# A nanobody against a hemerythrin-like protein

The target was a hemerythrin-like domain-containing protein from Azospirillum thermophilum, or possibly one domain of it: MDDKCGVSELDGEHRELLTLHNDLVHALLGRASLDLERAFLDTVHHSAALHFRTEGRLIRRTAYARAGEHLADHRRFLAGVLRLRAQATDGPSLCDAALMLRCWLVEHFQEDRDLLDWLRRQARDCL

The starting binder was a nanobody, numbered here sequentially along its chain: QVQLVESGGGLVQAGGSLRLSCAASGYTDNIAILGWFRQAPGKEREGVAAMLVRLDIPLYADSVKGRFTISRDKGKNTVYLQMDSLKPEDTATYYCAALQEVGPLIYEDHWGQGTQVTVSS

Modelled complex:
């Protein structure tokens, strides 16, 4: 483990979010009830919020140059999940929610590559 | 093939408790979701609680949150539903269900026979 600046912690949380997303997609395809699918979205919101708190802590500690932009993306993601949860009233709308969530996760992970590279550079300078 | 066997249903007074069990046996590899659904006569089937097996995360429908607790015995492939503070509207047939990944993006639903829960006033 080389988690002096939080890289391993973030990588673990990314794997958990991906697993959660994959299971959400399979739940929708497996015809889980709408109430459980909404609970799934609540779990995604909660897990993403915890992950973003980890990122926020590391962003502030290292004075990440793109902090403002990155934190704004976090707020948009979380608001988006709540909106999808509110709009998911049937199978088709829930399928749309899963597709949008996938696009947002991919976009977020792409932006996190810059943050992870930043943190790795800080790790060479960490105590 | 996965086999699901439910037990623990019965008749109980409002405010009482029941504990349902569901044992999964046979070819149980790659079960992604294992949980409980219910259906009352004349109503649509609804999900009650489920375990995201790969992450060990419980999910609950809003109508049972705070009253029902799902748990899992990893060593026995058994999932439990502890039902507390039961209400007459909880009366239904309760089904154990599993979603199994049997190939890349190929999933099978498995259902138990159901167990009756009746909550009297």
């Amino acid at each position: 483990m080389d988690d002096k600046c939080g890289v391993s912690e973030l990588d673990g949380e990314h794997r958990e979010l991906l697993t959660l997303h994959n299971d959400l997609v399979h739940a929708l395809l497996g015809r889980a009830s709408l109430d459980l699918e909404r609970a799934f979205l609540d779990t995604v919101h909660h897990s993403a919020a915890l992950h973003f708190r980890t990122e926020g802590r590391l962003i502030r500690r290292t004075a990440y140059a793109r902090a403002g932009e990155h934190l704004a993306d976090h707020r948009r993601f979380l608001a988006g999940v709540l909106r999808l949860r509110a709009q998911a009233t049937d199978g088709p709308s829930l399928c749309d929610a899963a597709l949008m969530l996938r696009c947002w996760l991919v976009e977020h992970f792409q932006e996190d590559r810059d943050l992870l590279d930043w943190l790795r550079r800080q790790a060479r300078d960490c105590l | 093939q996965v086999q699901l066997v439910e037990s623990g249903g019965g008749l109980v007074q409002a405010g009482g408790s029941l504990r349902l069990s569901c044992a999964a046996s046979g070819y149980t590899d790659n079960i992604a979701i294992l949980g409980w659904f219910r259906q009352a006569p004349g109503k649509e089937r609804e999900g009650v609680a489920a375990m995201l097996v790969r992450l060990d995360i419980p999910l609950y429908a809003d109508s049972v949150k705070g009253r029902f607790t799902i748990s899992r015995d990893k060593g026995k492939n058994t999932v439990y539903l502890q039902m507390d503070s039961l209400k007459p509207e909880d009366t239904a047939t309760y089904y154990c269900a599993a979603l199994q990944e049997v190939g890349p993006l190929i999933y099978e639903d498995h259902w138990g026979q159901g167990t009756q829960v009746t909550v009297s006033s």

The site comprised two helical stretches of the target and the loop between them. The nanobody's CDR2 lay against target Thr19, Leu20, Asp23, Ala39, Phe40 and Thr43. Its CDR3 reached target His26 and Arg31, while its framework met Ala32, Ser33, Asp35 and Leu36. All structures and binding effects were computed, not measured, and may be mistaken.

## The CDR2 edge and neighboring CDR1

The first step combined Arg54Phe and Leu55Asn. Binder Arg54 had formed a salt bridge with target Asp23 and touched Thr19, while binder Leu55 had rested on target Thr19 and Leu20. The variant was expected to be a far weaker binder, and it could not be placed reliably on the target. Losing the arginine's polar interaction was a plausible cause, although this step did not separate the edits.

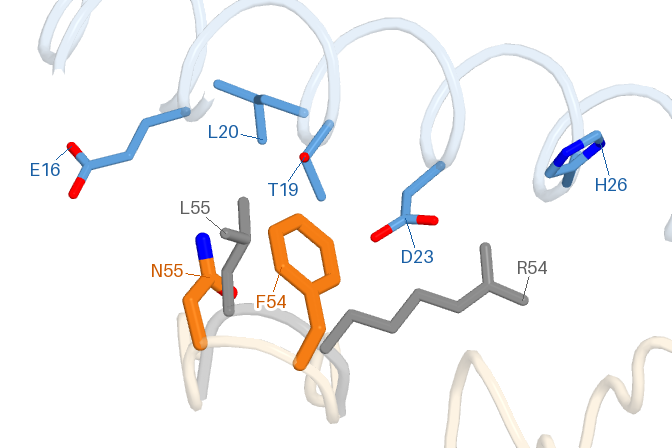
Arg54Phe and Leu55Asn are overlaid on the parent pose near target Thr19, Leu20 and Asp23, with old side chains gray, new ones orange and target residues blue. Dashes in these pictures mark polar contacts in a single prediction; the description keeps to bonds found in a majority of the models.

The next step paired Leu55Asn with Val102Ile, at a CDR3 position that had no consistent target contact. This design was expected to be a stronger binder and became the parent sequence, the basis for further edits. Binder Asn55 still touched target Leu20 and added a hydrogen bond to the backbone of Glu16, whereas binder Ile102 made no lasting contact. The new bond may have helped, but neither edit was tested alone. Elsewhere, binder Ala32, Ile33 and Leu52 gained contacts with target Asp23, Leu28 and Leu24, respectively. Binder Leu52 and Leu59 left target Phe40, and binder Leu99 left target His26.

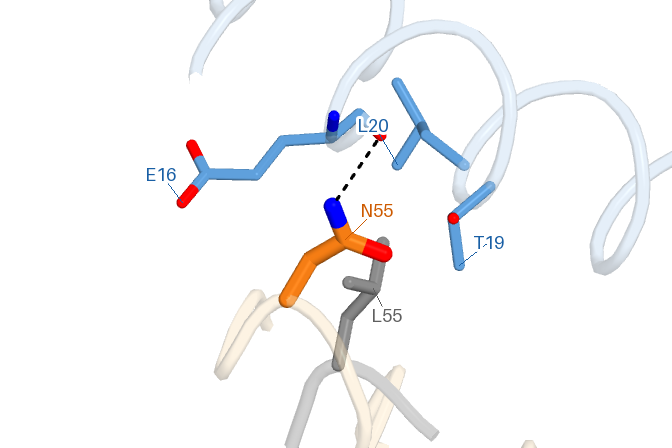
Leu55Asn is shown with target Glu16, Thr19 and Leu20.

In CDR1, Ala32Arg and Ile33Val changed an alanine that touched target Asp23 and an isoleucine that lay on target Ala27 and Leu28. A much weaker binder was expected, with no dependable binding geometry. Arginine might have paired with the aspartate, but perhaps lacked room, and the shorter valine may have given up packing.

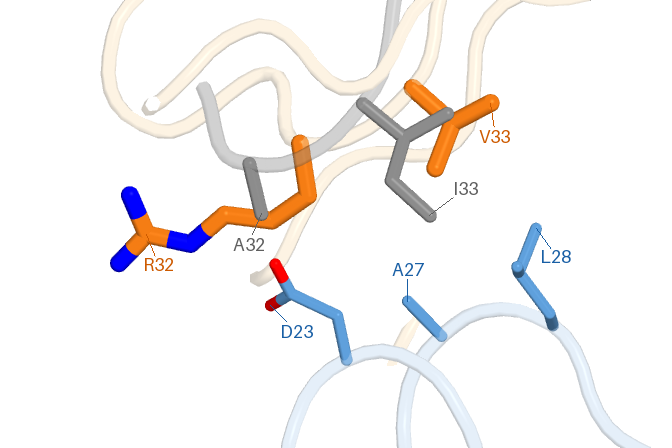
Ala32Arg and Ile33Val appear beside target Asp23, Ala27 and Leu28.

Arg54Lys then exchanged the binder's salt-bridge partner for target Asp23 for another cation. The variant was expected to be a far weaker binder, and its contacts could not be assigned. Charge alone seemed insufficient: lysine lacks the reach and the flat array of hydrogen-bond donors that arginine offers.

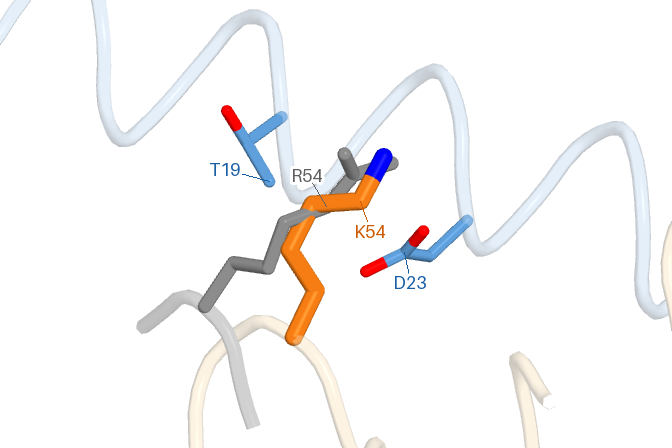
Arg54Lys is shown with target Thr19 and Asp23.

## CDR3 at the end of the target helix

Ile33Lys and Tyr107Trp came together. Binder Ile33 had covered target Ala27 and Leu28. Binder Tyr107 had hydrogen-bonded to target Asp23, leaned on His26 and Ala27, and bonded through its own backbone to Arg31. The pair was expected to make a much weaker binder and yielded no trustworthy complex. Either a charge on a nonpolar patch or a larger ring without the hydroxyl could have been responsible.

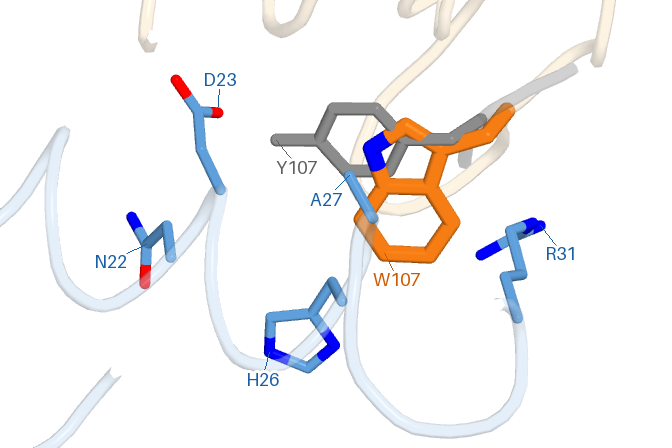
Tyr107Trp is overlaid on the parent pose near target Asp23, His26, Ala27 and Arg31.

Leu99Arg replaced a binder leucine that touched target Ala27 and Arg31, while Tyr107Phe removed the hydroxyl near target Asp23. This variant was expected to be a far weaker binder, and its placement was uncertain. Repulsion from target Arg31 and loss of the hydrogen bond were both reasonable explanations.

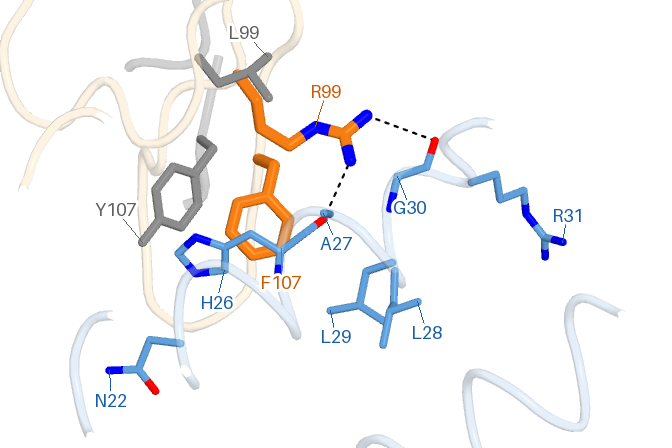
Leu99Arg and Tyr107Phe appear with target Asn22 and the stretch from His26 to Arg31.

Tyr107Phe was next combined with Asn55Leu, reverting the binder residue that bonded to the backbone of target Glu16 and touched Leu20. Again the expectation was a much weaker binder, without a settled geometry. Each edit removed a hydrogen-bonding group, so either might have contributed.

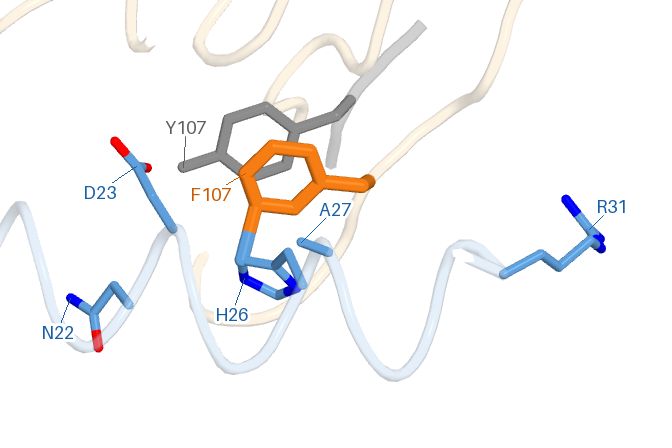
Tyr107Phe is shown among target Asn22, Asp23, His26, Ala27 and Arg31.

Leu99Glu and Tyr107Glu put acids in place of the binder's leucine and tyrosine contacts around target Ala27 and Arg31. The result was expected to be a far weaker binder, and no convincing arrangement emerged. Any attraction to target Arg31 was probably outweighed by lost packing or by repulsion from target Asp23.

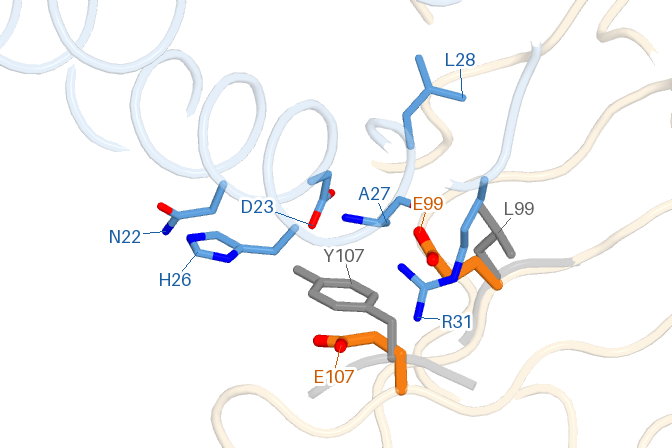
Leu99Glu and Tyr107Glu are overlaid on the parent pose near target Asp23, His26, Ala27 and Arg31.

## The nonpolar helix faces and target Arg31

Leu52Ala shortened a CDR2 side chain that rested on target Leu20 and Leu24. The variant was expected to be a comparable binder, and the parent sequence was retained. The alanine only grazed those leucines, and binder Ile33 lost target Leu28. Binder Ile57, however, picked up target Leu20, which may have compensated.

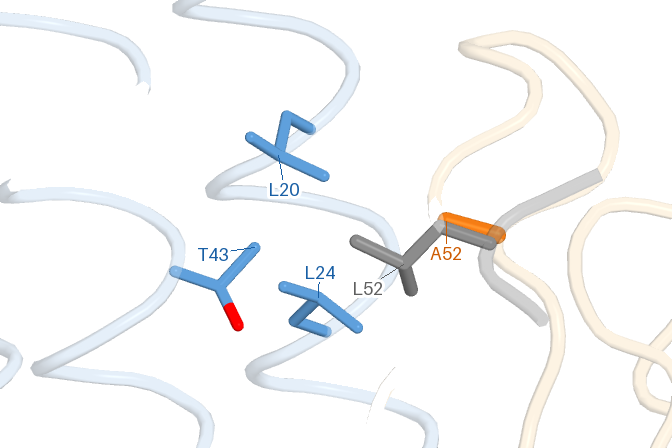
Leu52Ala appears beside target Leu20, Leu24 and Thr43.

Ile57Tyr enlarged the binder residue touching target Thr43, and Tyr107Pro replaced the ring lying on target His26 and Ala27. A much weaker binder was expected, and its interface could not be defined. Proline could supply neither aromatic packing nor a hydroxyl and may have distorted CDR3, though crowding at binder position 57 was also possible.

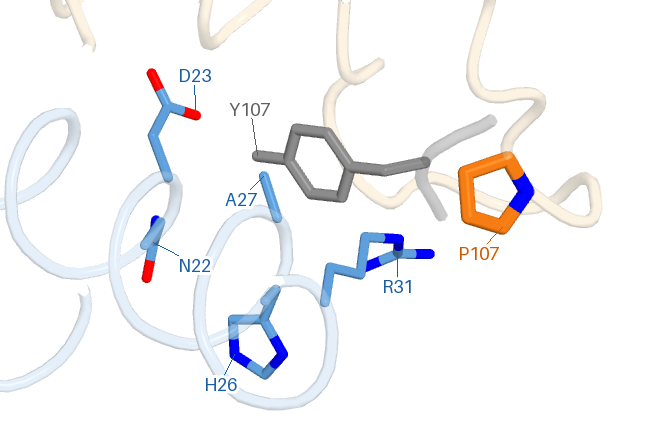
Tyr107Pro is overlaid on the parent pose near target Asp23, His26, Ala27 and Arg31.

Ile57Val and Leu99Phe altered the binder's contact with target Thr43 and its contacts with target Ala27 and Arg31, respectively. This design was expected to be a stronger binder, and both edits entered the parent sequence. Binder Val57 now touched target Leu20, and binder Phe99 and Tyr107 lay against target Arg31. Binder Leu52 took over from Ala32 in packing against target Asp23, while the binder's Asn55 hydrogen bond and the contact of its Ile33 with target Leu28 disappeared. Aromatic rings pack well against arginine, which may have helped, but the valine's share was unknown.

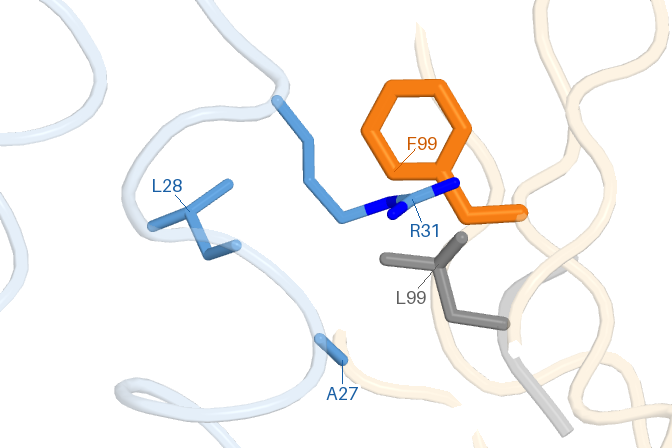
Leu99Phe is shown with target Ala27, Leu28 and Arg31.

Asp109Tyr replaced the CDR3 acid that formed a salt bridge with target Arg31. It was expected to give a far weaker binder, with no reliable fit to the target. The charge pair had probably helped position the loop, although tyrosine's bulk may also have interfered.

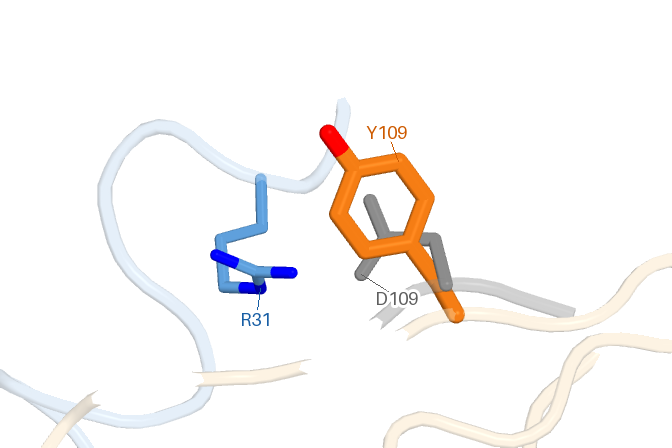
Asp109Tyr is overlaid on the parent pose beside target Arg31.

## The surface between the target helices

Leu59Arg introduced a charge where binder Leu59 had met target Leu24 and Ala39. The variant was expected to be a much weaker binder and had no well-defined placement. These nonpolar neighbors likely offered little to repay stripping water from an arginine.

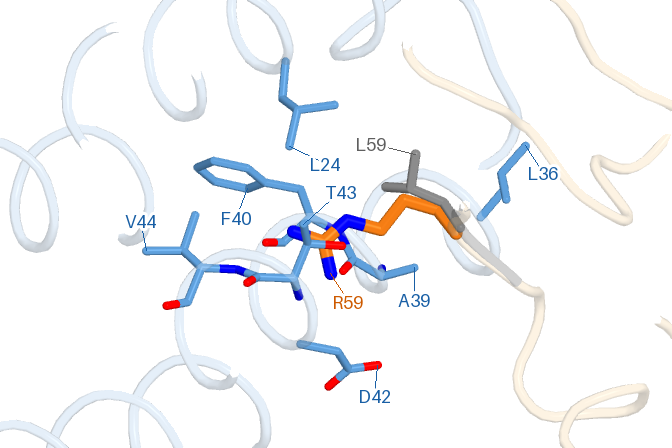
Leu59Arg is overlaid on the parent pose near target Leu24, Ala39, Phe40 and Thr43.

Ala50Ile enlarged a CDR2 residue that only brushed target Leu36. The expected result was a far weaker binder, whose contacts remained unresolved. The light contact had apparently not meant there was room for a branched side chain.

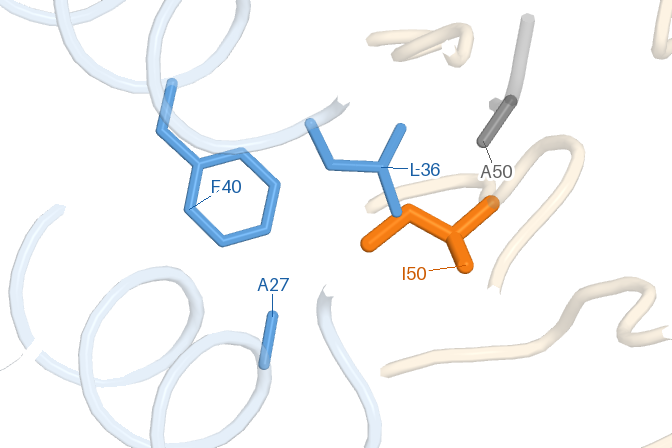
Ala50Ile appears with target Ala27, Leu36 and Phe40.

Ile33Tyr placed an aromatic ring at the CDR1 position that touched target Ala27. This variant was expected to be a stronger binder and became the parent sequence. Binder Tyr33 packed against target Asp23, His26 and Phe40 and hydrogen-bonded to His26. The nanobody shifted, bringing its Ala50 onto target Leu36 and Phe40 and its Gly47 into a backbone-to-backbone hydrogen bond with target Ala32. Binder Leu52 left target Asp23 and Leu24, and binder Arg54 lost its salt bridge. Spanning both helices with one side chain probably outweighed those losses.

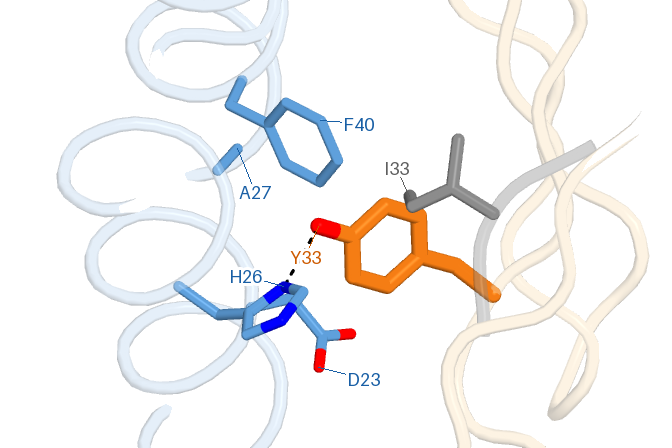
Ile33Tyr is shown with target Asp23, His26, Ala27 and Phe40.

## The interface as a whole

The best design carried Ile33Tyr, Leu55Asn, Ile57Val, Leu99Phe and Val102Ile. It had a confidently modelled interface and was expected to be a far stronger binder than the starting nanobody.

Its sequence was: QVQLVESGGGLVQAGGSLRLSCAASGYTDNIAYLGWFRQAPGKEREGVAAMLVRNDVPLYADSVKGRFTISRDKGKNTVYLQMDSLKPEDTATYYCAAFQEIGPLIYEDHWGQGTQVTVSS

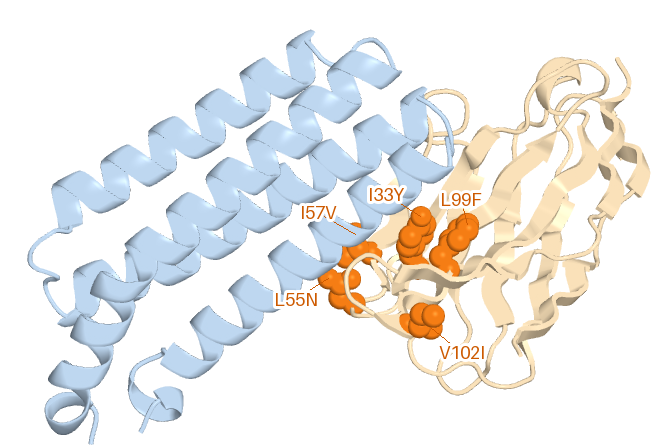
The final complex is shown with the target pale blue, the binder pale orange and the side chains that differ from the start as orange spheres.

The predictions favored aromatic side chains at binder positions 33, 99 and 107, gathered around target His26. Tyr33 was the only gain isolated by a single edit. Tyr107 also hydrogen-bonded to target Asp23, and every variant lacking it was expected to be much weaker, although each carried a second edit.

Around this core, the predictions favored keeping binder Arg54 and Asp109, even though their partners changed: Arg54 ended against target Glu16 and Thr19, and Asp109 hydrogen-bonded to target His26. Opposite target Leu36, Ala39 and Phe40, they favored a small residue at binder position 50 and a nonpolar one at 59, while position 52 tolerated alanine in an earlier pose. They argued against added bulk at binder position 50, a positive charge at 59, lysine at 54 and, less certainly, charged side chains at 32, 33, 99 and 107.